Mutating a minibinder against a predicted bacterial nucleotidyltransferase

The surface that this binder covered was made of strands, a short stretch of helix and the loops around them, with hydrophobic side chains lying among polar and charged ones. It belonged to a bacterial protein annotated as a predicted nucleotidyltransferase, possibly to a single domain of it. All the structures and outcomes here came from computer models, and none was checked by experiment.

The target had this sequence: MGGGTPDTSNPEFWNGEIDWYSPTEIGEKIYANGSNKTITYLGLEKSSAKLLPAQKTILFTSRASIGDMAILIKAGATNQGFQSFIVNDEMDIYFLYSMGYKIKEFALKNASGSTFLEISKNELGKMDIFIPPTKAEQQAIGEFFRQLDDTIAFHQRELEKYQQLKQVLLDQLFV

The 63-residue binder started as follows: EEVDLEELDDDELMQYLSEEIGFDPASNWVLVPVSEELDEDGNVIAVKQKPRLYDPNDPFFKR

Predicted starting complex, target first:
């Protein structure tokens, strides 16, 4: 069991030291480094939530919003809307994050539900993914995509600046 | 008691689906190697990975 929600009516379970993510917080940033809600160790113990390892976990949303991802910076927990991936020392985490769109494609193709779309445990377990044989190759590919991601982020910020400028000028010209 | 699902936030909805109606639980995964792709000279060029349930106490996952 990978995620859980401590009893929301028990204040002893909340506002502690453990980050607790929901799917809506994931997808805009590469890294998850803090959550809107936190839980206590008692909340973790008294729920199905599990503590996920820092810098070795990709949070992967599996319900409501399928396939949004982030790399977990600090150890933390999630609600039930995740099917997260943990790496061992033989896999580079940024490489796996960059390959995450293939996991998302599989999940979307195999998701089910008419009211609430999800990828089931049994369907996700059927996935095949092919990776380079060495961590050095994975690291090289991951670094390439890290640099590309940085470039994309820079251009997105520049676009936002010009959109804001245009809106300011429009507001000034049409009083 | 009847619950209006549209009034629940995402966290409350997840709790409701998981605890009240037995919705399929979330899982945590590790990708494990299951086979290798070879070129014509016998060199490994890719490794097929499959998801396996994560158990932090299983020695297989402590590398």
């Amino acid at each position: 069991m990978g995620g859980g929600t401590p009893d929301t009516s028990n204040p002893e379970f909340w506002n502690g030291e453990i980050d607790w993510y929901s799917p809506t917080e994931i997808g805009e940033k590469i890294y998850a480094n803090g959550s809107n809600k936190t839980i206590t160790y008692l909340g973790l113990e008294k729920s199905s939530a599990k503590l996920l390892p820092a810098q070795k976990t990709i949070l992967f949303t599996s319900r409501a919003s399928i396939g949004d991802m982030a790399i977990l910076i600090k150890a933390g927990a999630t609600n039930q809307g995740f099917q997260s991936f943990i790496v061992n020392d033989e896999m580079d985490i940024y490489f796996l994050y960059s390959m995450g769109y293939k996991i998302k494609e599989f999940a979307l193709k195999n998701a089910s539900g008419s009211t609430f779309l999800e990828i089931s445990k049994n369907e996700l377990g059927k996935m095949d993914i092919f990776i380079p044989p060495t961590k050095a190759e994975q690291q090289a590919i991951g670094e390439f995509f890290r640099q590309l991601d940085d470039t994309i982020a820079f251009h997105q910020r520049e676009l936002e600046k010009y959109q804001q400028l245009k809106q300011v000028l429009l507001d000034q010209l049409f009083v | 008691e009847e619950v209006d699902l549209e009034e629940l936030d995402d966290d409350e909805l997840m709790q409701y689906l998981s605890e009240e109606i037995g919705f399929d639980p979330a899982s945590n995964w590790v990708l494990v190697p299951v086979s290798e792709e070879l070129d014509e000279d016998g060199n490994v060029i890719a490794v097929k990975q499959k998801p396996r349930l994560y158990d932090p106490n299983d020695p297989f996952f402590k590398r």

In the starting model, a binder helix lay against target loops, the following loop crossed the surface, and two binder strands paired with target strands. A script chose mutations and applied each to the best design so far, which at first was the starting design.

We begin with A26P, in the binder loop after the helix, which came out far behind in the prediction. Ala26 had packed against the target's Gln80 and shared a backbone hydrogen bond with its Gly2. With proline, the binder could not be placed reliably. Proline has no amide hydrogen and restricts the backbone, and either property may have upset this loop.

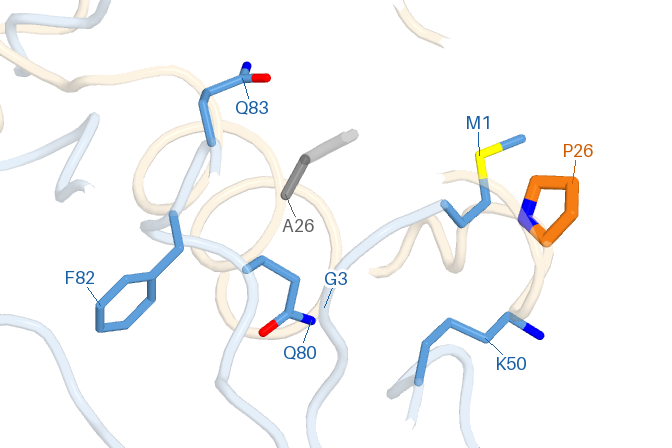
A26P overlaid on the earlier pose, with the old side chain gray, the new one orange, and target residues including Met1, Gly3 and Gln80 blue. These views use one predicted model apiece and draw its polar contacts as dashes; the text counts only contacts that most of the models share.

W29V, in the binder's first strand, gave a large predicted loss. Trp29 had rested against the target's Gln83, Phe85, Lys121, Leu124 and Gly125, hydrogen-bonding to Gln83 while its backbone paired with Ser84 and Ile86. The valine design had no dependable pose. Valine suits a strand, but it was probably too short to span the space between the target's strand and helix.

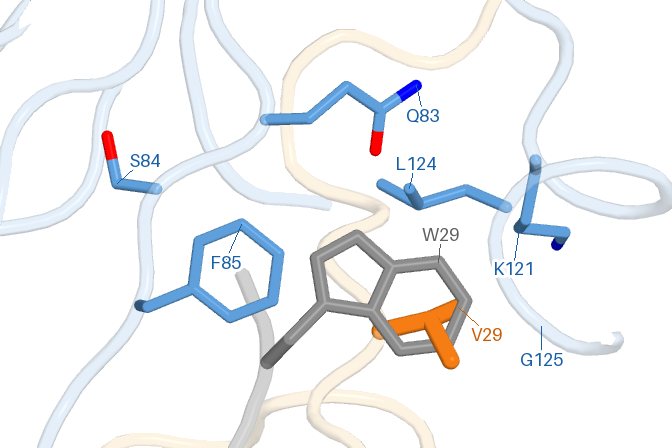
W29V overlaid on the earlier pose, among target residues Gln83, Phe85, Lys121 and Leu124.

In the binder helix, D11T underperformed in silico. Asp11 had formed a salt bridge with the target's Lys37, hydrogen-bonded to its Asn79 and touched its Trp20. Threonine can make hydrogen bonds but carries no charge, so the missing salt bridge was a plausible reason why the binder's placement became uncertain.

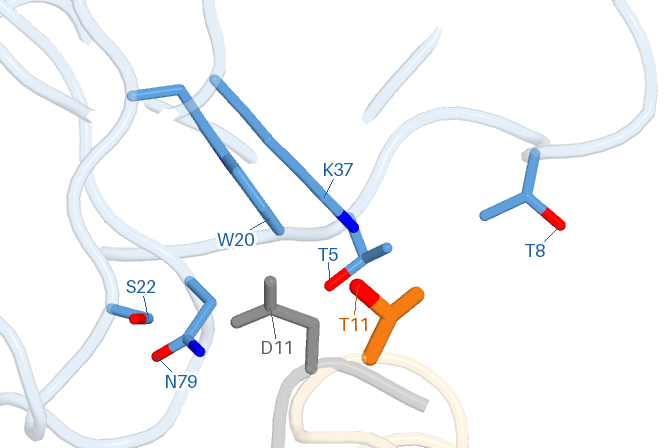
D11T beside target residues Trp20, Lys37 and Asn79.

L38E, in the first strand, left the prediction essentially unchanged. Neither leucine nor glutamate kept a steady contact with the target, which may explain the indifference. Elsewhere, the binder's Ser18 gained a hydrogen bond to the target's Gln80, without evident benefit. The mutation was not kept.

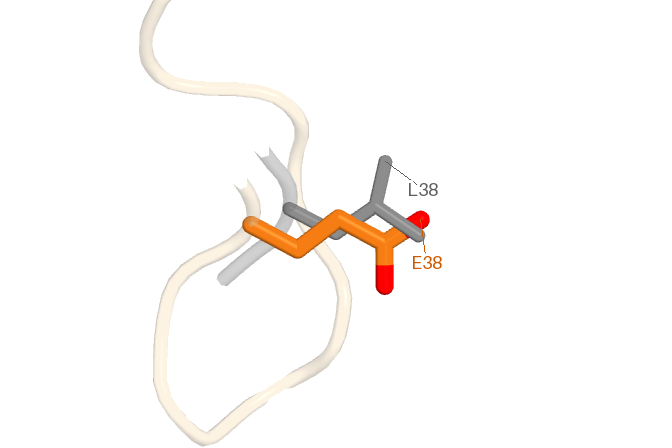
L38E, with no target residue near enough to be drawn.

With K50V, in the second strand, the design fell far behind in the prediction. The binder's Lys50 had made a salt bridge with the target's Asp128 and hydrogen bonds to the target backbone at Lys126 and Met127. A long side chain ending in a positive charge suits such a cluster of oxygen atoms. Valine offered neither reach nor charge, which was probably why no trustworthy pose emerged.

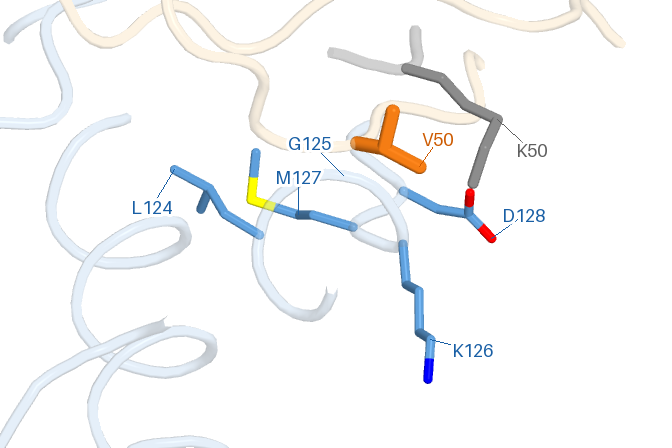
K50V overlaid on the earlier pose, near target residues Lys126, Met127 and Asp128.

N28F, just before the first strand, produced a predicted loss. Asn28 had hydrogen-bonded to the backbone of the target's Gly2 and sat against that residue, Leu52 and Ile86. The hydrophobic neighbours might seem to invite phenylalanine, yet the model could not settle on a pose. The ring may have been too bulky, and it could not replace the hydrogen bond.

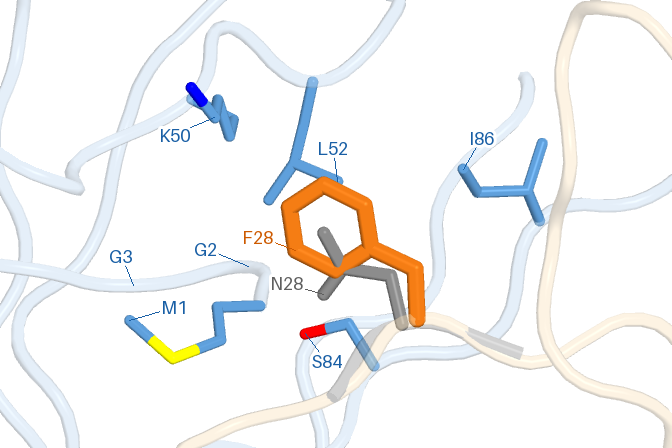
N28F with target residues Gly2, Leu52, Ser84 and Ile86.

Back at binder position 26, A26Y came out behind in the prediction. Where alanine had fitted closely against the target's Gly2 and Gln80, tyrosine left the complex poorly defined. Unlike proline, it retained the amide hydrogen, which suggested that space was also a constraint here.

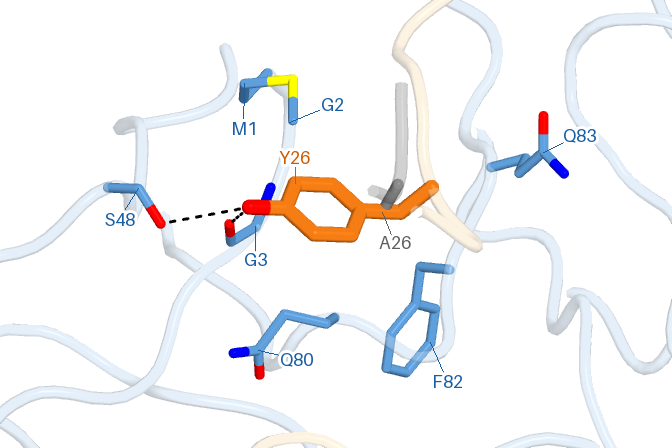
A26Y near target residues Gly2, Gly3, Gln80 and Phe82.

D24K reversed a charge in the same loop and underperformed badly in silico. Asp24 had hydrogen-bonded through its own backbone to the target's Arg63, and through its side chain to the backbone of the target's Lys121. The lysine design could not be positioned with confidence. Lysine cannot accept a hydrogen bond as aspartate does, and those positive neighbours may also have repelled it.

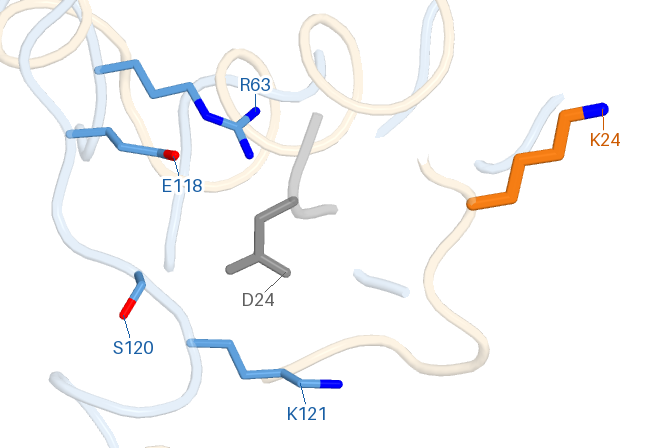
D24K overlaid on the earlier pose, with target residues Arg63, Glu118, Ser120 and Lys121.

The next design carried A26W and showed a predicted loss. Alanine's contacts with the target's Gly2 and Gln80 again gave way to an uncertain pose. Taken together, proline, tyrosine and tryptophan suggested that this loop position favored a small residue with an ordinary backbone.

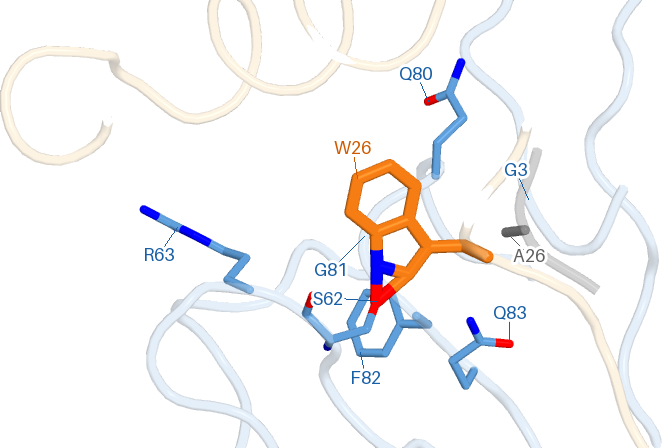
A26W among target residues Arg63, Gln80, Phe82 and Gln83.

V47E, in the second strand, underperformed in silico. Val47 had paired its backbone with the target's Ile131 and leaned on its Pro133, whereas the glutamate design had no clear placement. A charged side chain was probably a poor partner for the proline ring, and glutamate also favors strands less than valine does. The starting design remained the best design so far.

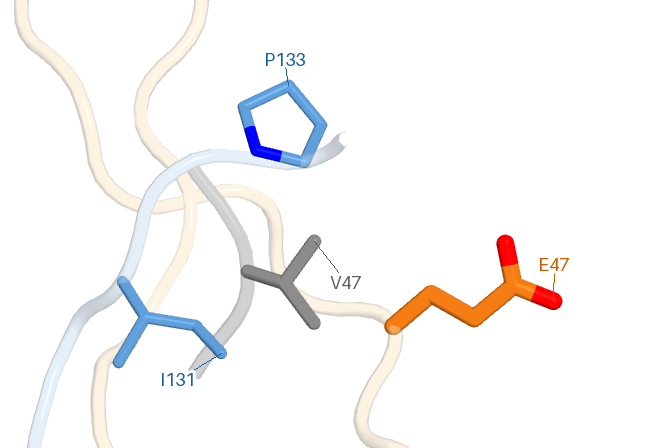
V47E overlaid on the earlier pose, beside target residues Ile131 and Pro133.

S27V, in the loop before the first strand, came out ahead in the prediction. Ser27 had touched the target's Lys121 and used its backbone to hydrogen-bond with Gln83 and Ser84. Valine gave up those bonds and packed against both Gln83 and Lys121, whose side chains have nonpolar stems that may have suited its methyl groups. Next door, the binder's Asn28 now met the target's Ser84 and hydrogen-bonded to its backbone, while ceasing to pack against Gly2 and Leu52. The binder's Leu31 also lost touch with the target's Ile129. The gain may thus have reflected a local rearrangement as well as valine's own packing. S27V was carried forward.

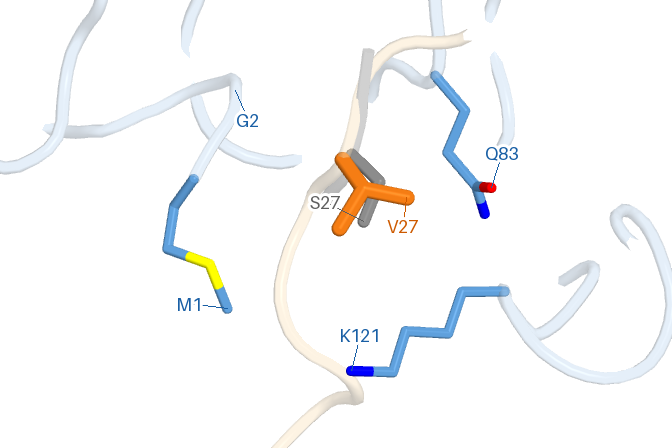
S27V with target residues Met1, Gly2, Gln83 and Lys121.

On that background, P51L in the second strand brought a large predicted loss. Pro51 had nestled against the target's Gly125 and Met127, and with leucine no reliable pose was found. Glycine lets a partner approach closely, so a compact, rigid ring may have fitted where a longer side chain could not.

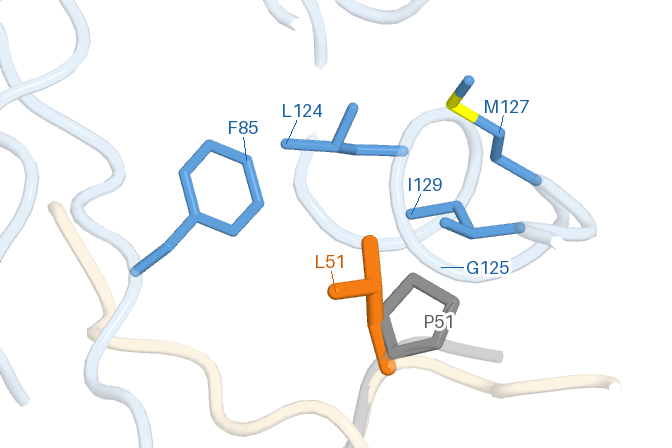
P51L near target residues Phe85, Gly125, Met127 and Ile129.

W29M, in the first strand, finished far behind the best design so far in the prediction. Methionine kept the backbone pairing with the target's Ser84 and Ile86 and still touched Phe85, Lys121 and Leu124, but it lost the hydrogen bond to Gln83 and the packing against Gln83 and Gly125. Other contacts shifted too: the binder's Asn28, for instance, traded the target's Ser84 for Leu52. Along with the valine result, this suggested that being hydrophobic was not enough, and that tryptophan's broad ring and hydrogen-bond donor mattered.

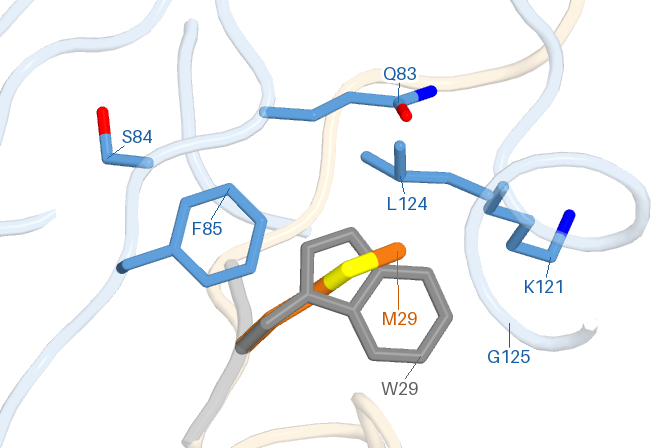
W29M among target residues Gln83, Phe85, Lys121, Leu124 and Gly125.

The loop mutation P25I underperformed in silico. In the best design so far, Pro25 had only grazed the target's Met1, Arg63 and Lys121, and isoleucine brushed Lys121 alone. Meanwhile, the binder's Ser18 gained a hydrogen bond to the target's Gln80, and the binder's Asn28 regained packing against the target's Gly2. These contacts did not explain the loss, though proline may have helped to hold the loop's shape.

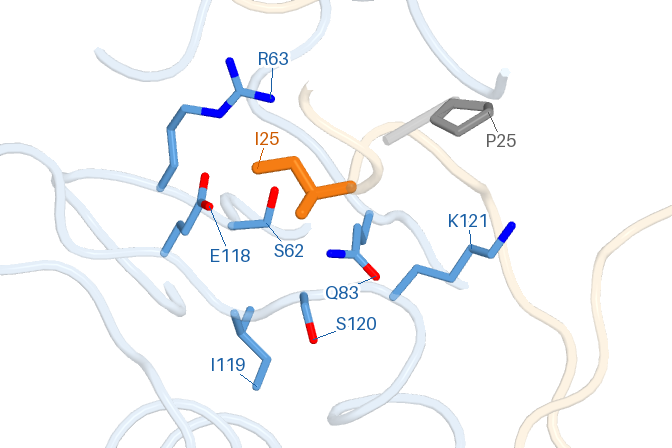
P25I, with the old binder overlaid on the new pose, near target residues Arg63, Glu118 and Lys121.

I21E, in the binder helix, yielded a predicted gain. Neither isoleucine nor glutamate had a lasting contact with the target, so there was no direct explanation. Farther away, the binder's Leu5 came to rest on the target's Phe116, and the binder's Asp10 gained hydrogen bonds to the side chain and backbone of the target's Thr24. The helix may have seated itself a little differently. I21E joined S27V in the best design so far.

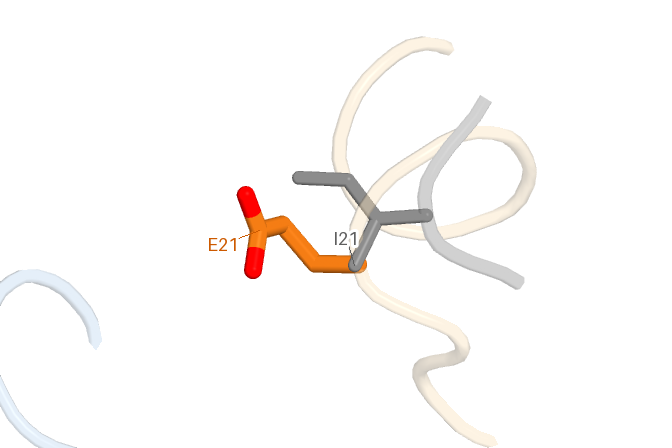
I21E, with no target residue close enough to appear.

Q49Y, in the second strand, came out about level in the prediction. Like glutamine, tyrosine paired its backbone with the target's Ile129 and lay against Met91 and Ile131, although it no longer packed against Ile129. Preserving the strand pairing and much of the packing was apparently enough to break even. Gln49 stayed.

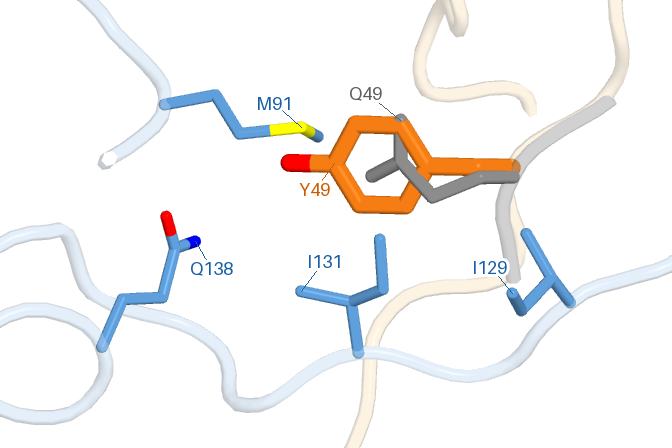
Q49Y beside target residues Met91, Ile129 and Ile131.

With F61D, in the binder's C-terminal tail, the design outperformed the best design so far in silico. Phe61 had made no steady contact with the target, whereas Asp61 hydrogen-bonded through its backbone to the target's Lys56. The binder's Arg63 also gained a salt bridge and a backbone hydrogen bond with the target's Asp89. None of these bonds used the new side chain, so exchanging an oily ring for a small charged group may have helped by letting the tail settle against the target. The mutation was kept.

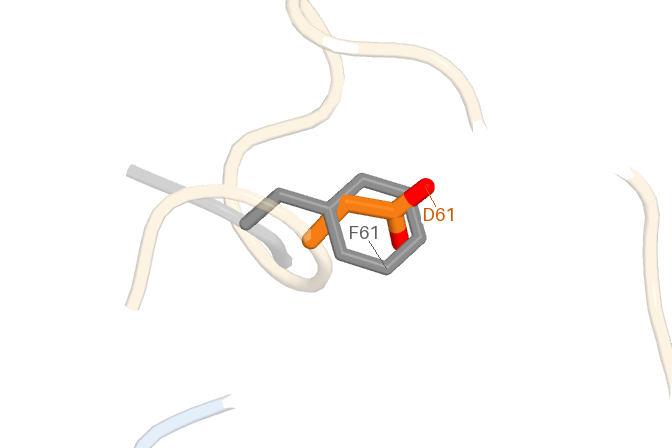
F61D, shown without target residues because none lay close enough to be drawn.

The best design overall was therefore S27V+I21E+F61D, which came out far ahead of the start in the prediction and had a confidently modelled interface.

Its sequence was: EEVDLEELDDDELMQYLSEEEGFDPAVNWVLVPVSEELDEDGNVIAVKQKPRLYDPNDPFDKR

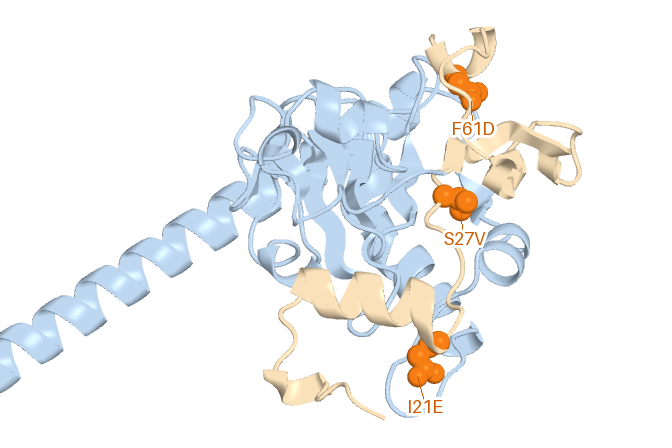
The whole final complex, with the target pale blue, the binder pale orange and the side chains of S27V+I21E+F61D as orange spheres.

So what did this target want from a binder? The predictions favored two strands paired with the target's own. The first carried Trp29, filling the space by the target's Gln83, Phe85 and Leu124. The second carried a nonpolar Val47, a compact Pro51 and a positive Lys50 facing the target's Asp128. In the binder helix, they favored an acidic Asp11 opposite the target's Lys37. In the binder loop, they favored a hydrogen-bond acceptor at 24, proline at 25, a small alanine at 26, valine over serine at 27 and a polar asparagine at 28.

The predictions disfavored shrinking the binder's Trp29, putting aromatic rings at 26 or 28 or proline at 26, replacing the prolines at 25 and 51, adding a negative charge at 47, and removing or reversing the charges at 11, 24 and 50. Binder positions 38 and 49 each tolerated the one alternative tried. At 21 and 61, where hydrophobic side chains had no steady partner on the target, the predictions favored acidic residues, apparently for indirect reasons.